# A helical minibinder against a bacterial tRNA-binding protein

The starting design was an 88-residue minibinder that laid its second and third helices against a bacterial tRNA-binding protein.

Target: MISWDDFTKIDIRTGTVIAAEEFAGLKNPAIKLEIDFGVLGILKSSAQLTKLYQPADLVGKQIAAVVNFPPKQIKNFFSECLVLGVYGEDGAVTLLSVDKPVENGAKIG

Starting binder: GLSDEELVREVRALIEEIRELVRRDPGGSRELIREMAIALNELIYEIRSPERQEEMLAEQLELRQEVARLVDEYEEEERRRHHHHHHH

This is the structural model for those sequences.
Amino acid sequence: MISWDDFTKIDIRTGTVIAAEEFAGLKNPAIKLEIDFGVLGILKSSAQLTKLYQPADLVGKQIAAVVNFPPKQIKNFFSECLVLGVYGEDGAVTLLSVDKPVENGAKIG
Amino acid sequence: GLSDEELVREVRALIEEIRELVRRDPGGSRELIREMAIALNELIYEIRSPERQEEMLAEQLELRQEVARLVDEYEEEERRRHHHHHHH
């Protein structure tokens, strides 16, 4: 059982994807993202989204992400946030998004 | 160009400028804070040493957590001041 304090340790924000490109040279295909989180700045992320998305599909999309993980090095890339999605069959991931447009960096809670 | 040591000094200076600004004016300087945060990130990625770059990204994370906390607290207080319907 978790407490309210446990939940509040996870900082979940909305952001807008401003750039996306394939992450070459990985065993599991991924997409590199740059995401605008408003006053929190632009954060980079790597996400395994290639089964349902191409990079062009992602630019302009609002997404939900955890922004308070330490940076994670993947080859020469630092991933700075965890983009949230719904796991489907065969490793497919459907992104979580907002129902209506919101301000970048808005808190999810 | 700047050496990694010069870049680290500039990164730390910009971190302190952002911290001071957000502590002083979390509601009134939102776009400036955003622009400075973007510039900070760009400056960190000019560092050539991966070890130094990772170190500066960790310092940026600490700043980001403080910015988030202060801006969230400001917005929560603003909601309380503007939501008189909650009083009865």

Helix 2 ran along target Asp36 to Lys44, with binder Arg34 forming a salt bridge to Asp36. Helix 3 stretched from target Phe78 and Pro71, past Leu40, to Arg13. All structures and binding effects here were computed, and none is an experimental result.

Each variant was compared with the reference, the best design up to that point. Mutations always refer to the binder.

## The two helices and their footprint

The first variant combined E54R, Q65V and D72N. Glu54 had rested against target Phe78, Gln65 had grazed target Asn68, and Asp72 had paired with target Arg13. Predicted binding was much weaker. Arg54 still reached Phe78, but Val65 lost contact and neutral Asn72 only brushed Arg13, so the missing salt bridge may have contributed.

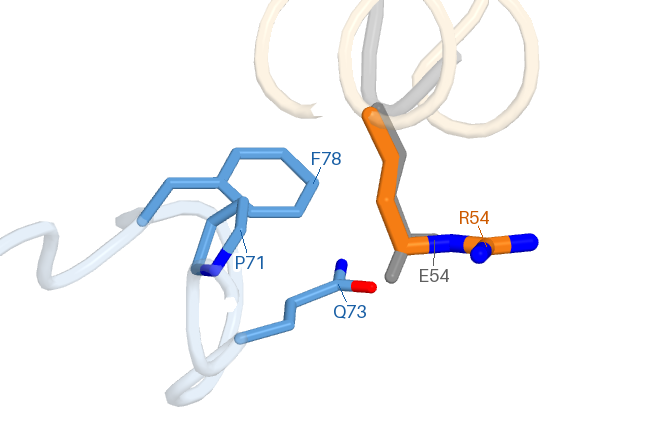
E54R near target Pro71, Gln73 and Phe78, with the old side chain gray, the new one orange and target residues blue. Each close-up shows one of several predicted models, with close polar atoms joined by dashes; the text counts only contacts that most of the models share.

R34Q, Y45W and L57A changed the arginine paired with target Asp36, a tyrosine hydrogen-bonded to target Glu80, and a leucine against target Pro71 and Phe78. This variant came out far behind in the prediction. Trp45 spread onto target Asn76 through Phe78 but lost the Glu80 bond, Gln34 offered hydrogen bonds without a charge, and Ala57 lost Phe78. The extra aromatic surface apparently could not compensate.

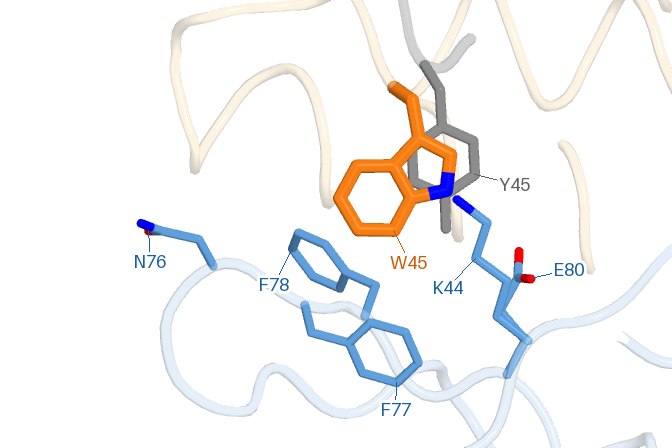
Y45W beside target Lys44, Asn76, Phe77, Phe78 and Glu80.

Next came R34Y, N41L and R64K. Besides Arg34's salt bridge, these involved Asn41, which skimmed target Ile42 and Glu80, and Arg64, which lay across target Leu40 and Leu43 and hydrogen-bonded to the target Val67 backbone. The modelled interface deteriorated sharply, with no reliable placement of the binder. Changing a well-connected arginine on each helix may have been too much.

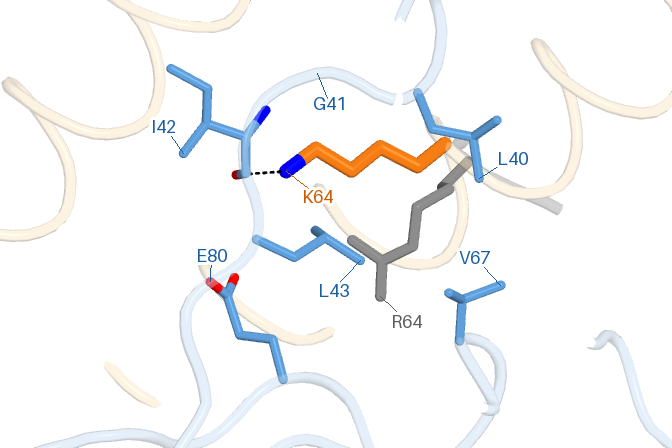
R64K near target Leu40, Leu43, Val67 and Glu80.

A37M and N41R lengthened helix 2 residues that only grazed the target, around Leu40 and Ile42 respectively, while H87F changed a tail residue with no lasting contact. The variant came out ahead in the prediction and became the reference, with all three mutations carried forward. Met37 settled against Leu40. Arg41 paired with target Glu34, lay along Ile42 and hydrogen-bonded to its backbone, despite the nearby positive charge of target Lys44. Phe87 stayed clear, so the longer helix 2 side chains were the likelier contributors.

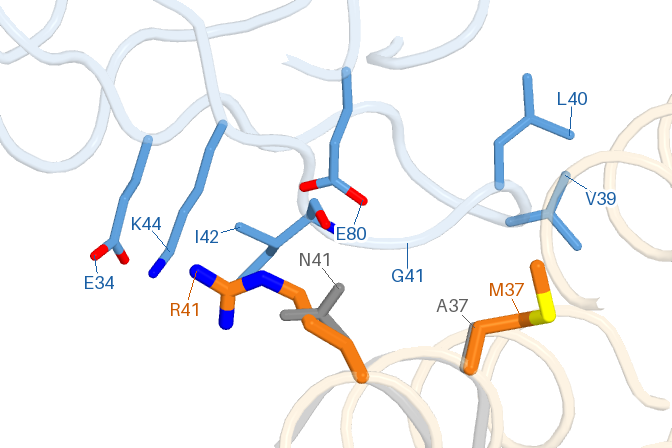
N41R and A37M near target Glu34, Leu40, Ile42 and Lys44.

R41Q, E54D and V67A shortened that new arginine, the glutamate at target Phe78, and a valine against target Val39 and Leu40. They were expected to reduce affinity greatly. Gln41 bonded to target Glu80 in place of Glu34 and Ile42, while Asp54 and Ala67 lost steady contact, suggesting that these positions needed reach.

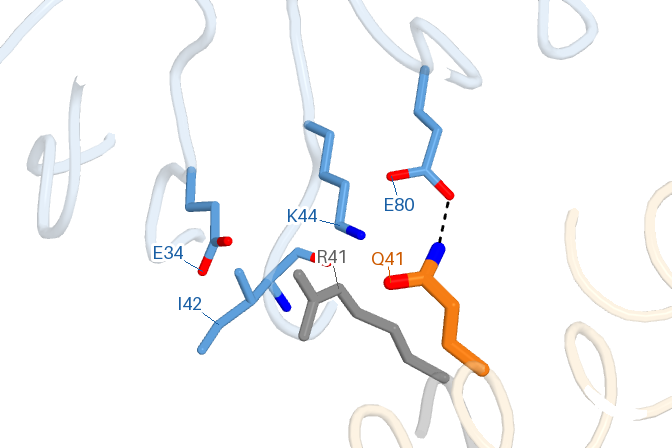
R41Q near target Glu34, Ile42, Lys44 and Glu80.

R34P, M37E and R64D replaced the partner of target Asp36 and two residues covering target Leu40. Predicted binding fell steeply, and no dependable pose emerged. Proline disrupts helices, and carboxylates are poor neighbors for leucine, so any of these could have been responsible.

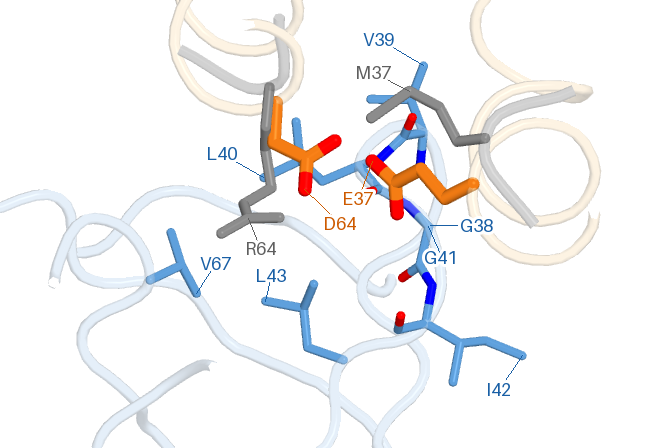
R64D and M37E overlaid on the reference pose, near target Val39, Leu40, Leu43 and Val67.

## Around target Pro71 and Glu80

In E42D, A58R and Q60K, Glu42 had no stable target contact, while Ala58 and Gln60 just reached target Pro71 and Glu80, respectively. The modelled interface improved, and this variant became the reference with all three mutations. Lys60 formed a salt bridge with Glu80, Arg58 lay against Pro71, and Asp42 remained uninvolved. Longer side chains probably turned near misses into useful contacts, though their effects were not separated.

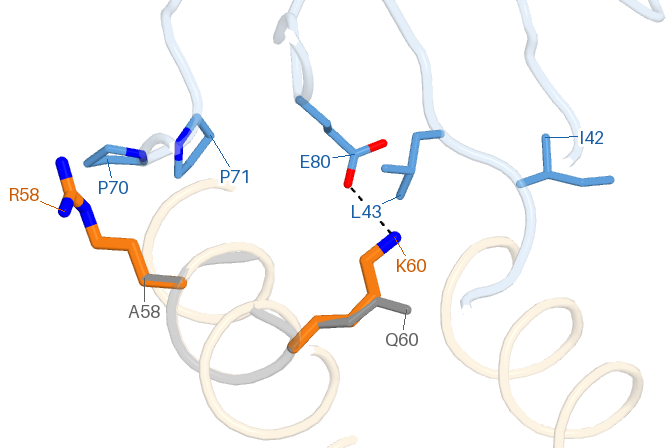
Q60K and A58R near target Pro70, Pro71 and Glu80.

I38V, Y45F and L61H altered residues touching target Ile42, Lys44 and Glu80, and Asn68, respectively. The combination was expected to reduce affinity substantially. His61 extended along target Asn68 to Pro71, but Phe45 lacked the hydroxyl that had bonded to Glu80. Binder Arg41 and Arg64 also lost their hydrogen bonds to the target backbone, hinting at a less favorable seating.

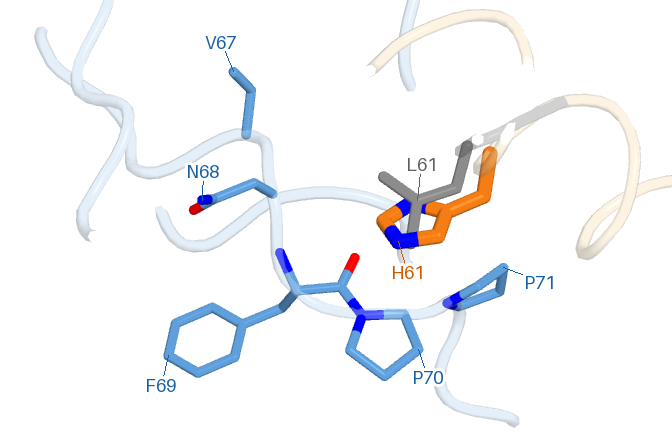
L61H beside target Val67 through Pro71.

D42E, P50E and K60R changed a noncontacting aspartate, a proline at the fringe of target Gln73 and Phe78, and the lysine paired with target Glu80. Predicted binding was weaker. Yet Arg60 kept the salt bridge, Glu50 gained a hydrogen bond to Gln73, and Glu42 stayed clear. The contacts did not explain the decline.

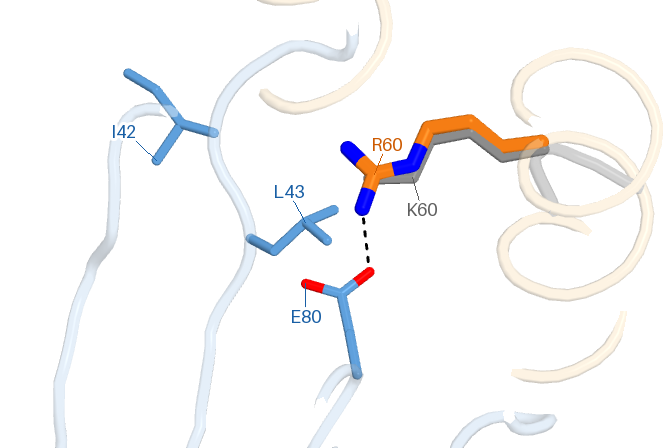
K60R near target Ile42, Leu43 and Glu80.

M37F, I38F and L61F put aromatic rings in place of aliphatic side chains touching target Leu40, Ile42 and Asn68. This variant came out behind in the prediction. Each ring reached more of the target, but binder Arg41 lost its backbone hydrogen bond and binder Val67 left Leu40. The bulk may have displaced existing contacts.

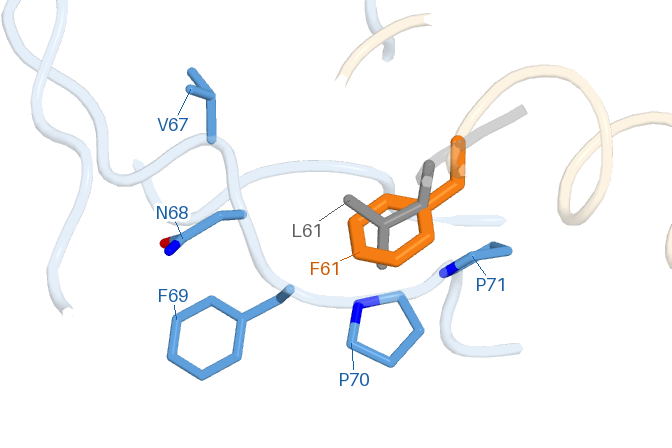
L61F beside target Val67 through Pro71.

R41V, R58W and A68F replaced the arginines at target Glu34 and Pro71, plus an alanine skirting target Asp11, Arg13 and Leu40. The modelled interface deteriorated markedly. Trp58 covered target Pro70 and Pro71, and Phe68 met Arg13 and Leu40, but Val41 scarcely reached target Ile42. The rings seemingly could not offset losing a long, basic side chain there.

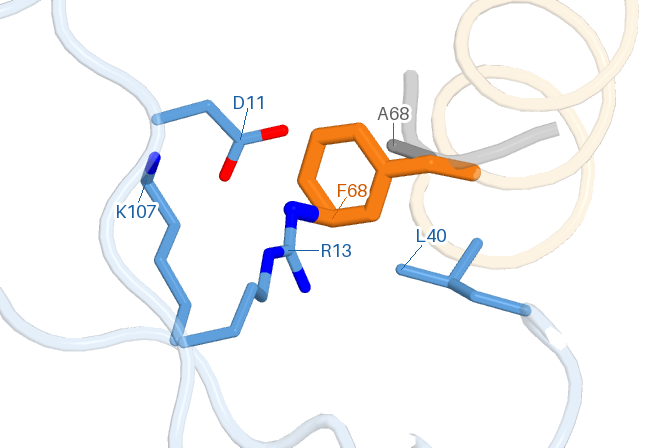
A68F near target Asp11, Arg13, Leu40 and Lys107.

R30A, P50S and E54I involved Arg30, against target Val39, and Pro50 and Glu54, both near target Phe78. Predicted binding was far weaker, and the binder could not be placed with confidence. Disturbing both ends of the interface was a possible cause, but there were no trustworthy contacts to check.

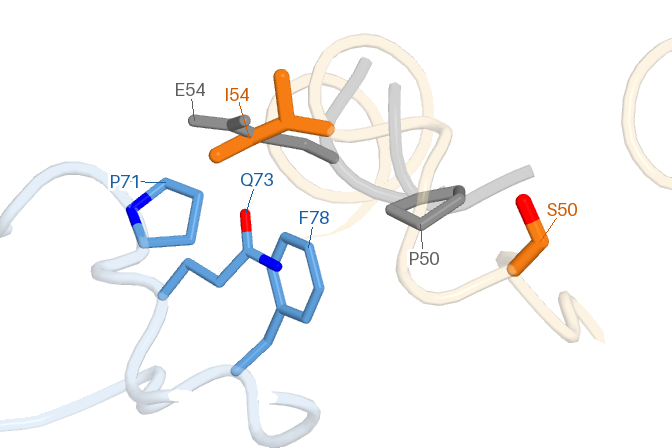
E54I and P50S near target Pro71, Gln73 and Phe78.

## The target's Asp36 to Leu43 stretch and its neighbors

R34Y, I38F and E54S changed the residues meeting target Asp36, Ile42 and Phe78. The variant finished behind the reference in the prediction. Phe38 and Ser54 kept their partners, but Tyr34 made only a neutral hydrogen bond to Asp36, and binder Arg41 lost its backbone bond. Those polar changes plausibly outweighed the added packing.

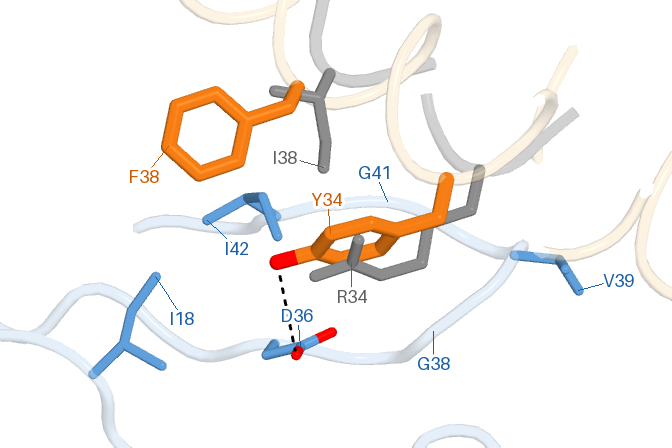
R34Y and I38F near target Ile18, Asp36, Gly38 and Ile42.

R41K, L61I and Q65E were modest swaps at the partner of target Glu34 and two residues beside target Asn68. Together they were expected to reduce affinity. Lys41 retained only its packing against target Ile42, Ile61 shifted to target Pro70 and Pro71, and Glu65 remained peripheral. Either the lost polar bonds or the altered shape at position 61 could have mattered.

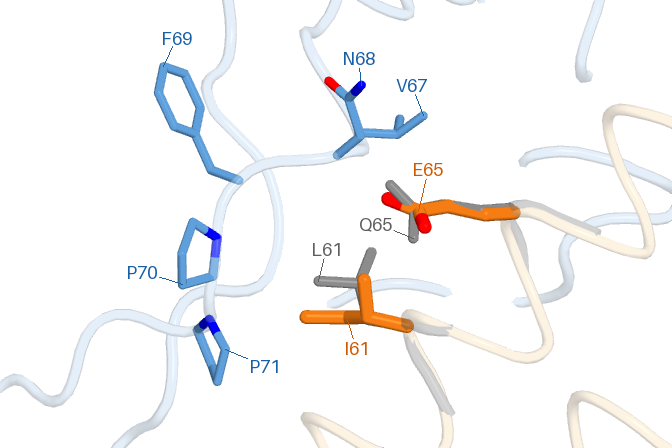
L61I and Q65E beside target Val67 through Pro71.

R30Y, R41K and R64F replaced three arginines, which had touched target Val39, Glu34 and Ile42, and Leu40, Leu43 and Val67, respectively. Predicted binding was essentially unchanged, and the reference was kept. Tyr30 held Val39, Lys41 again lacked the Glu34 bridge, and Phe64 nestled against Leu40, Leu43 and Val67. Hydrophobic coverage may therefore have mattered more than charge at position 64. Arg41's polar bonds were either dispensable here or compensated for.

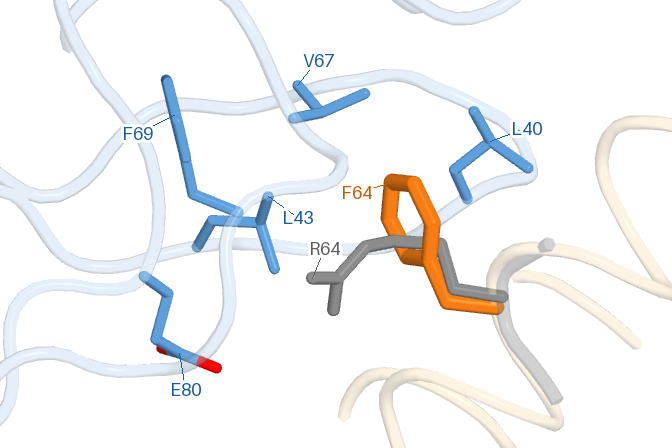
R64F near target Leu40, Leu43, Val67, Phe69 and Glu80.

M37W, L57I and K60N altered the methionine on target Leu40, the leucine at target Pro71 and Phe78, and the lysine paired with target Glu80. The variant fell far behind in the prediction. Trp37 covered target Val39 to Gly41 and Ile57 kept its partners, but Asn60 lost contact. The missing salt bridge was a likely cost, and the large indole may have unsettled binder Arg34 and Arg41, which both lost packing.

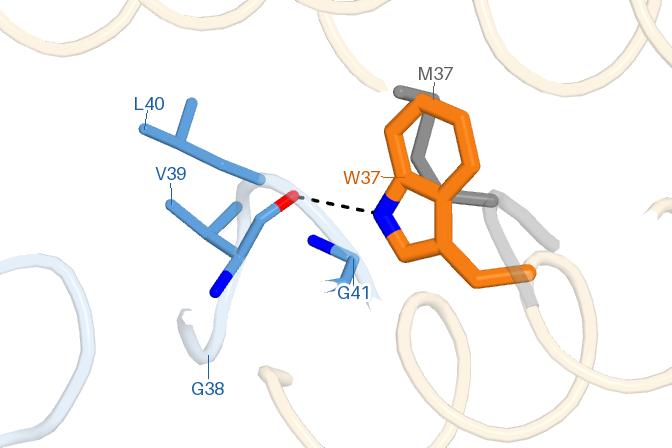
M37W beside target Gly38 through Gly41.

R34L, Q53E and L61V changed residues at target Asp36, Phe78 and Asn68. The modelled interface deteriorated. Glu53 stayed on Phe78, but Leu34 kept only target Gly38, and Val61 made just glancing contact with target Phe69 to Pro71. Lost charge pairing and shorter reach were both plausible causes.

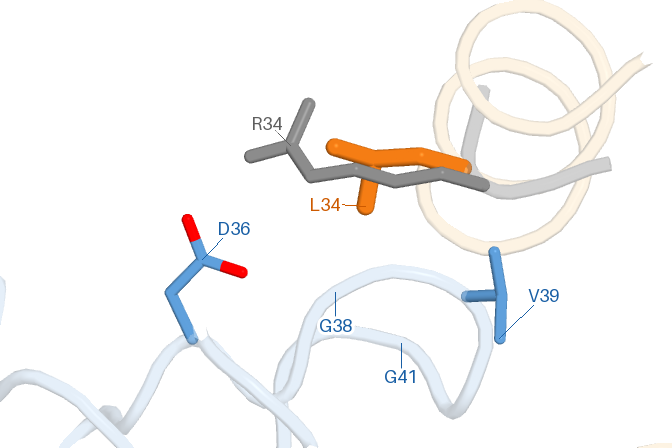
R34L near target Asp36, Gly38, Val39 and Gly41.

I33S, R34Y and M37I clustered on helix 2, where the old residues met target Val39, Asp36 and Leu40. Predicted binding was considerably weaker. Ser33 lost contact, Tyr34 leaned on Asp36 without bonding, and Ile37 moved to target Gly41 and Ile42. Binder Arg30 and Ile38 also lost their partners, suggesting that the helix's grip had loosened.

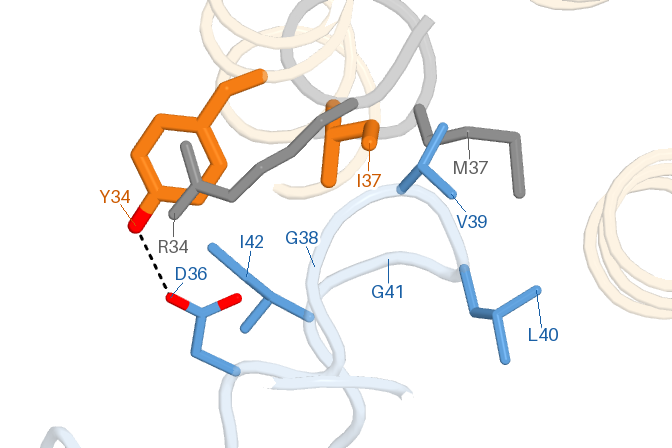
M37I and R34Y near target Asp36 and Gly38 through Ile42.

P50L, L61A and E75A replaced the proline near target Gln73 and Phe78, the leucine at target Asn68, and a glutamate close to the like-charged target Glu103. A large reduction in affinity was predicted, with no credible pose. Any relief of repulsion may have been outweighed by a gap at position 61 or an altered start to helix 3.

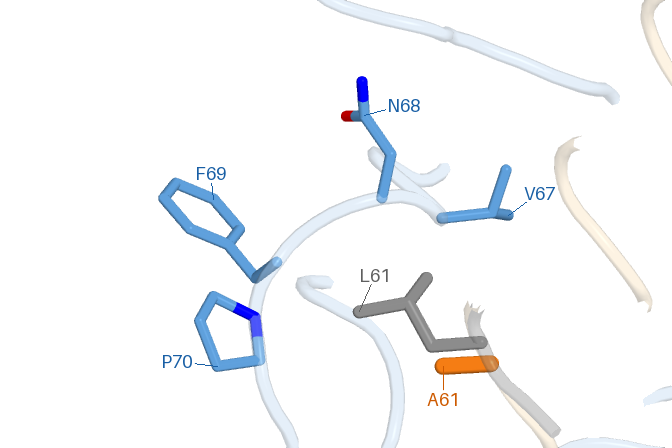
L61A beside target Val67 through Pro70.

## What this target wants from a binder

The best design carried A37M, N41R, E42D, A58R, Q60K and H87F. It had a confidently modelled interface and came out far ahead of the start in the prediction.

Final binder: GLSDEELVREVRALIEEIRELVRRDPGGSRELIREMMIALRDLIYEIRSPERQEEMLREKLELRQEVARLVDEYEEEERRRHHHHHFH

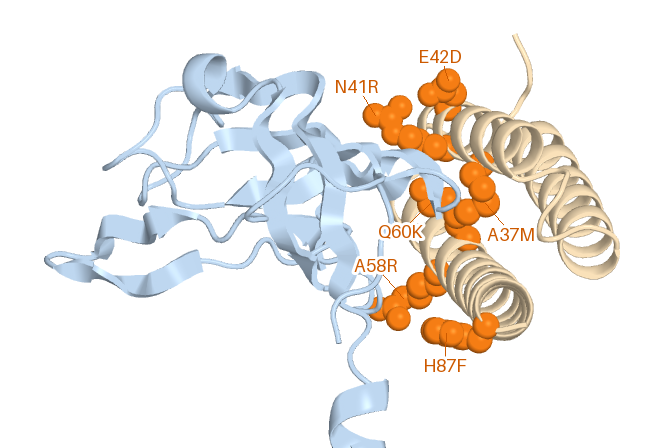
The whole final complex, with the target pale blue, the binder pale orange and side chains that differ from the start as orange spheres.

The predictions favored long, basic binder side chains facing target acids: Arg34 at Asp36, Lys60 at Glu80 and, less strictly, Arg41 at Glu34. They also favored keeping binder Asp72 opposite target Arg13 and the Tyr45 hydroxyl toward target Glu80.

Between those polar contacts, they favored aliphatic cover of target Val39, Leu40 and Ile42 by binder Ile33, Met37, Ile38 and Val67. Binder position 64 seemed to need a large side chain across target Leu40 and Leu43, with arginine or phenylalanine tolerated. On the target's Asn68, Pro71 and Phe78 side, the preferred binder residues were Glu54, Leu57, Arg58 and Leu61.

The predictions argued against shortening contact residues, placing proline within helix 2, putting acids beside target Leu40, or adding rings at binder positions 37, 38 and 61 simply to touch more surface. Because every variant combined mutations, these preferences remain inferences from patterns across variants.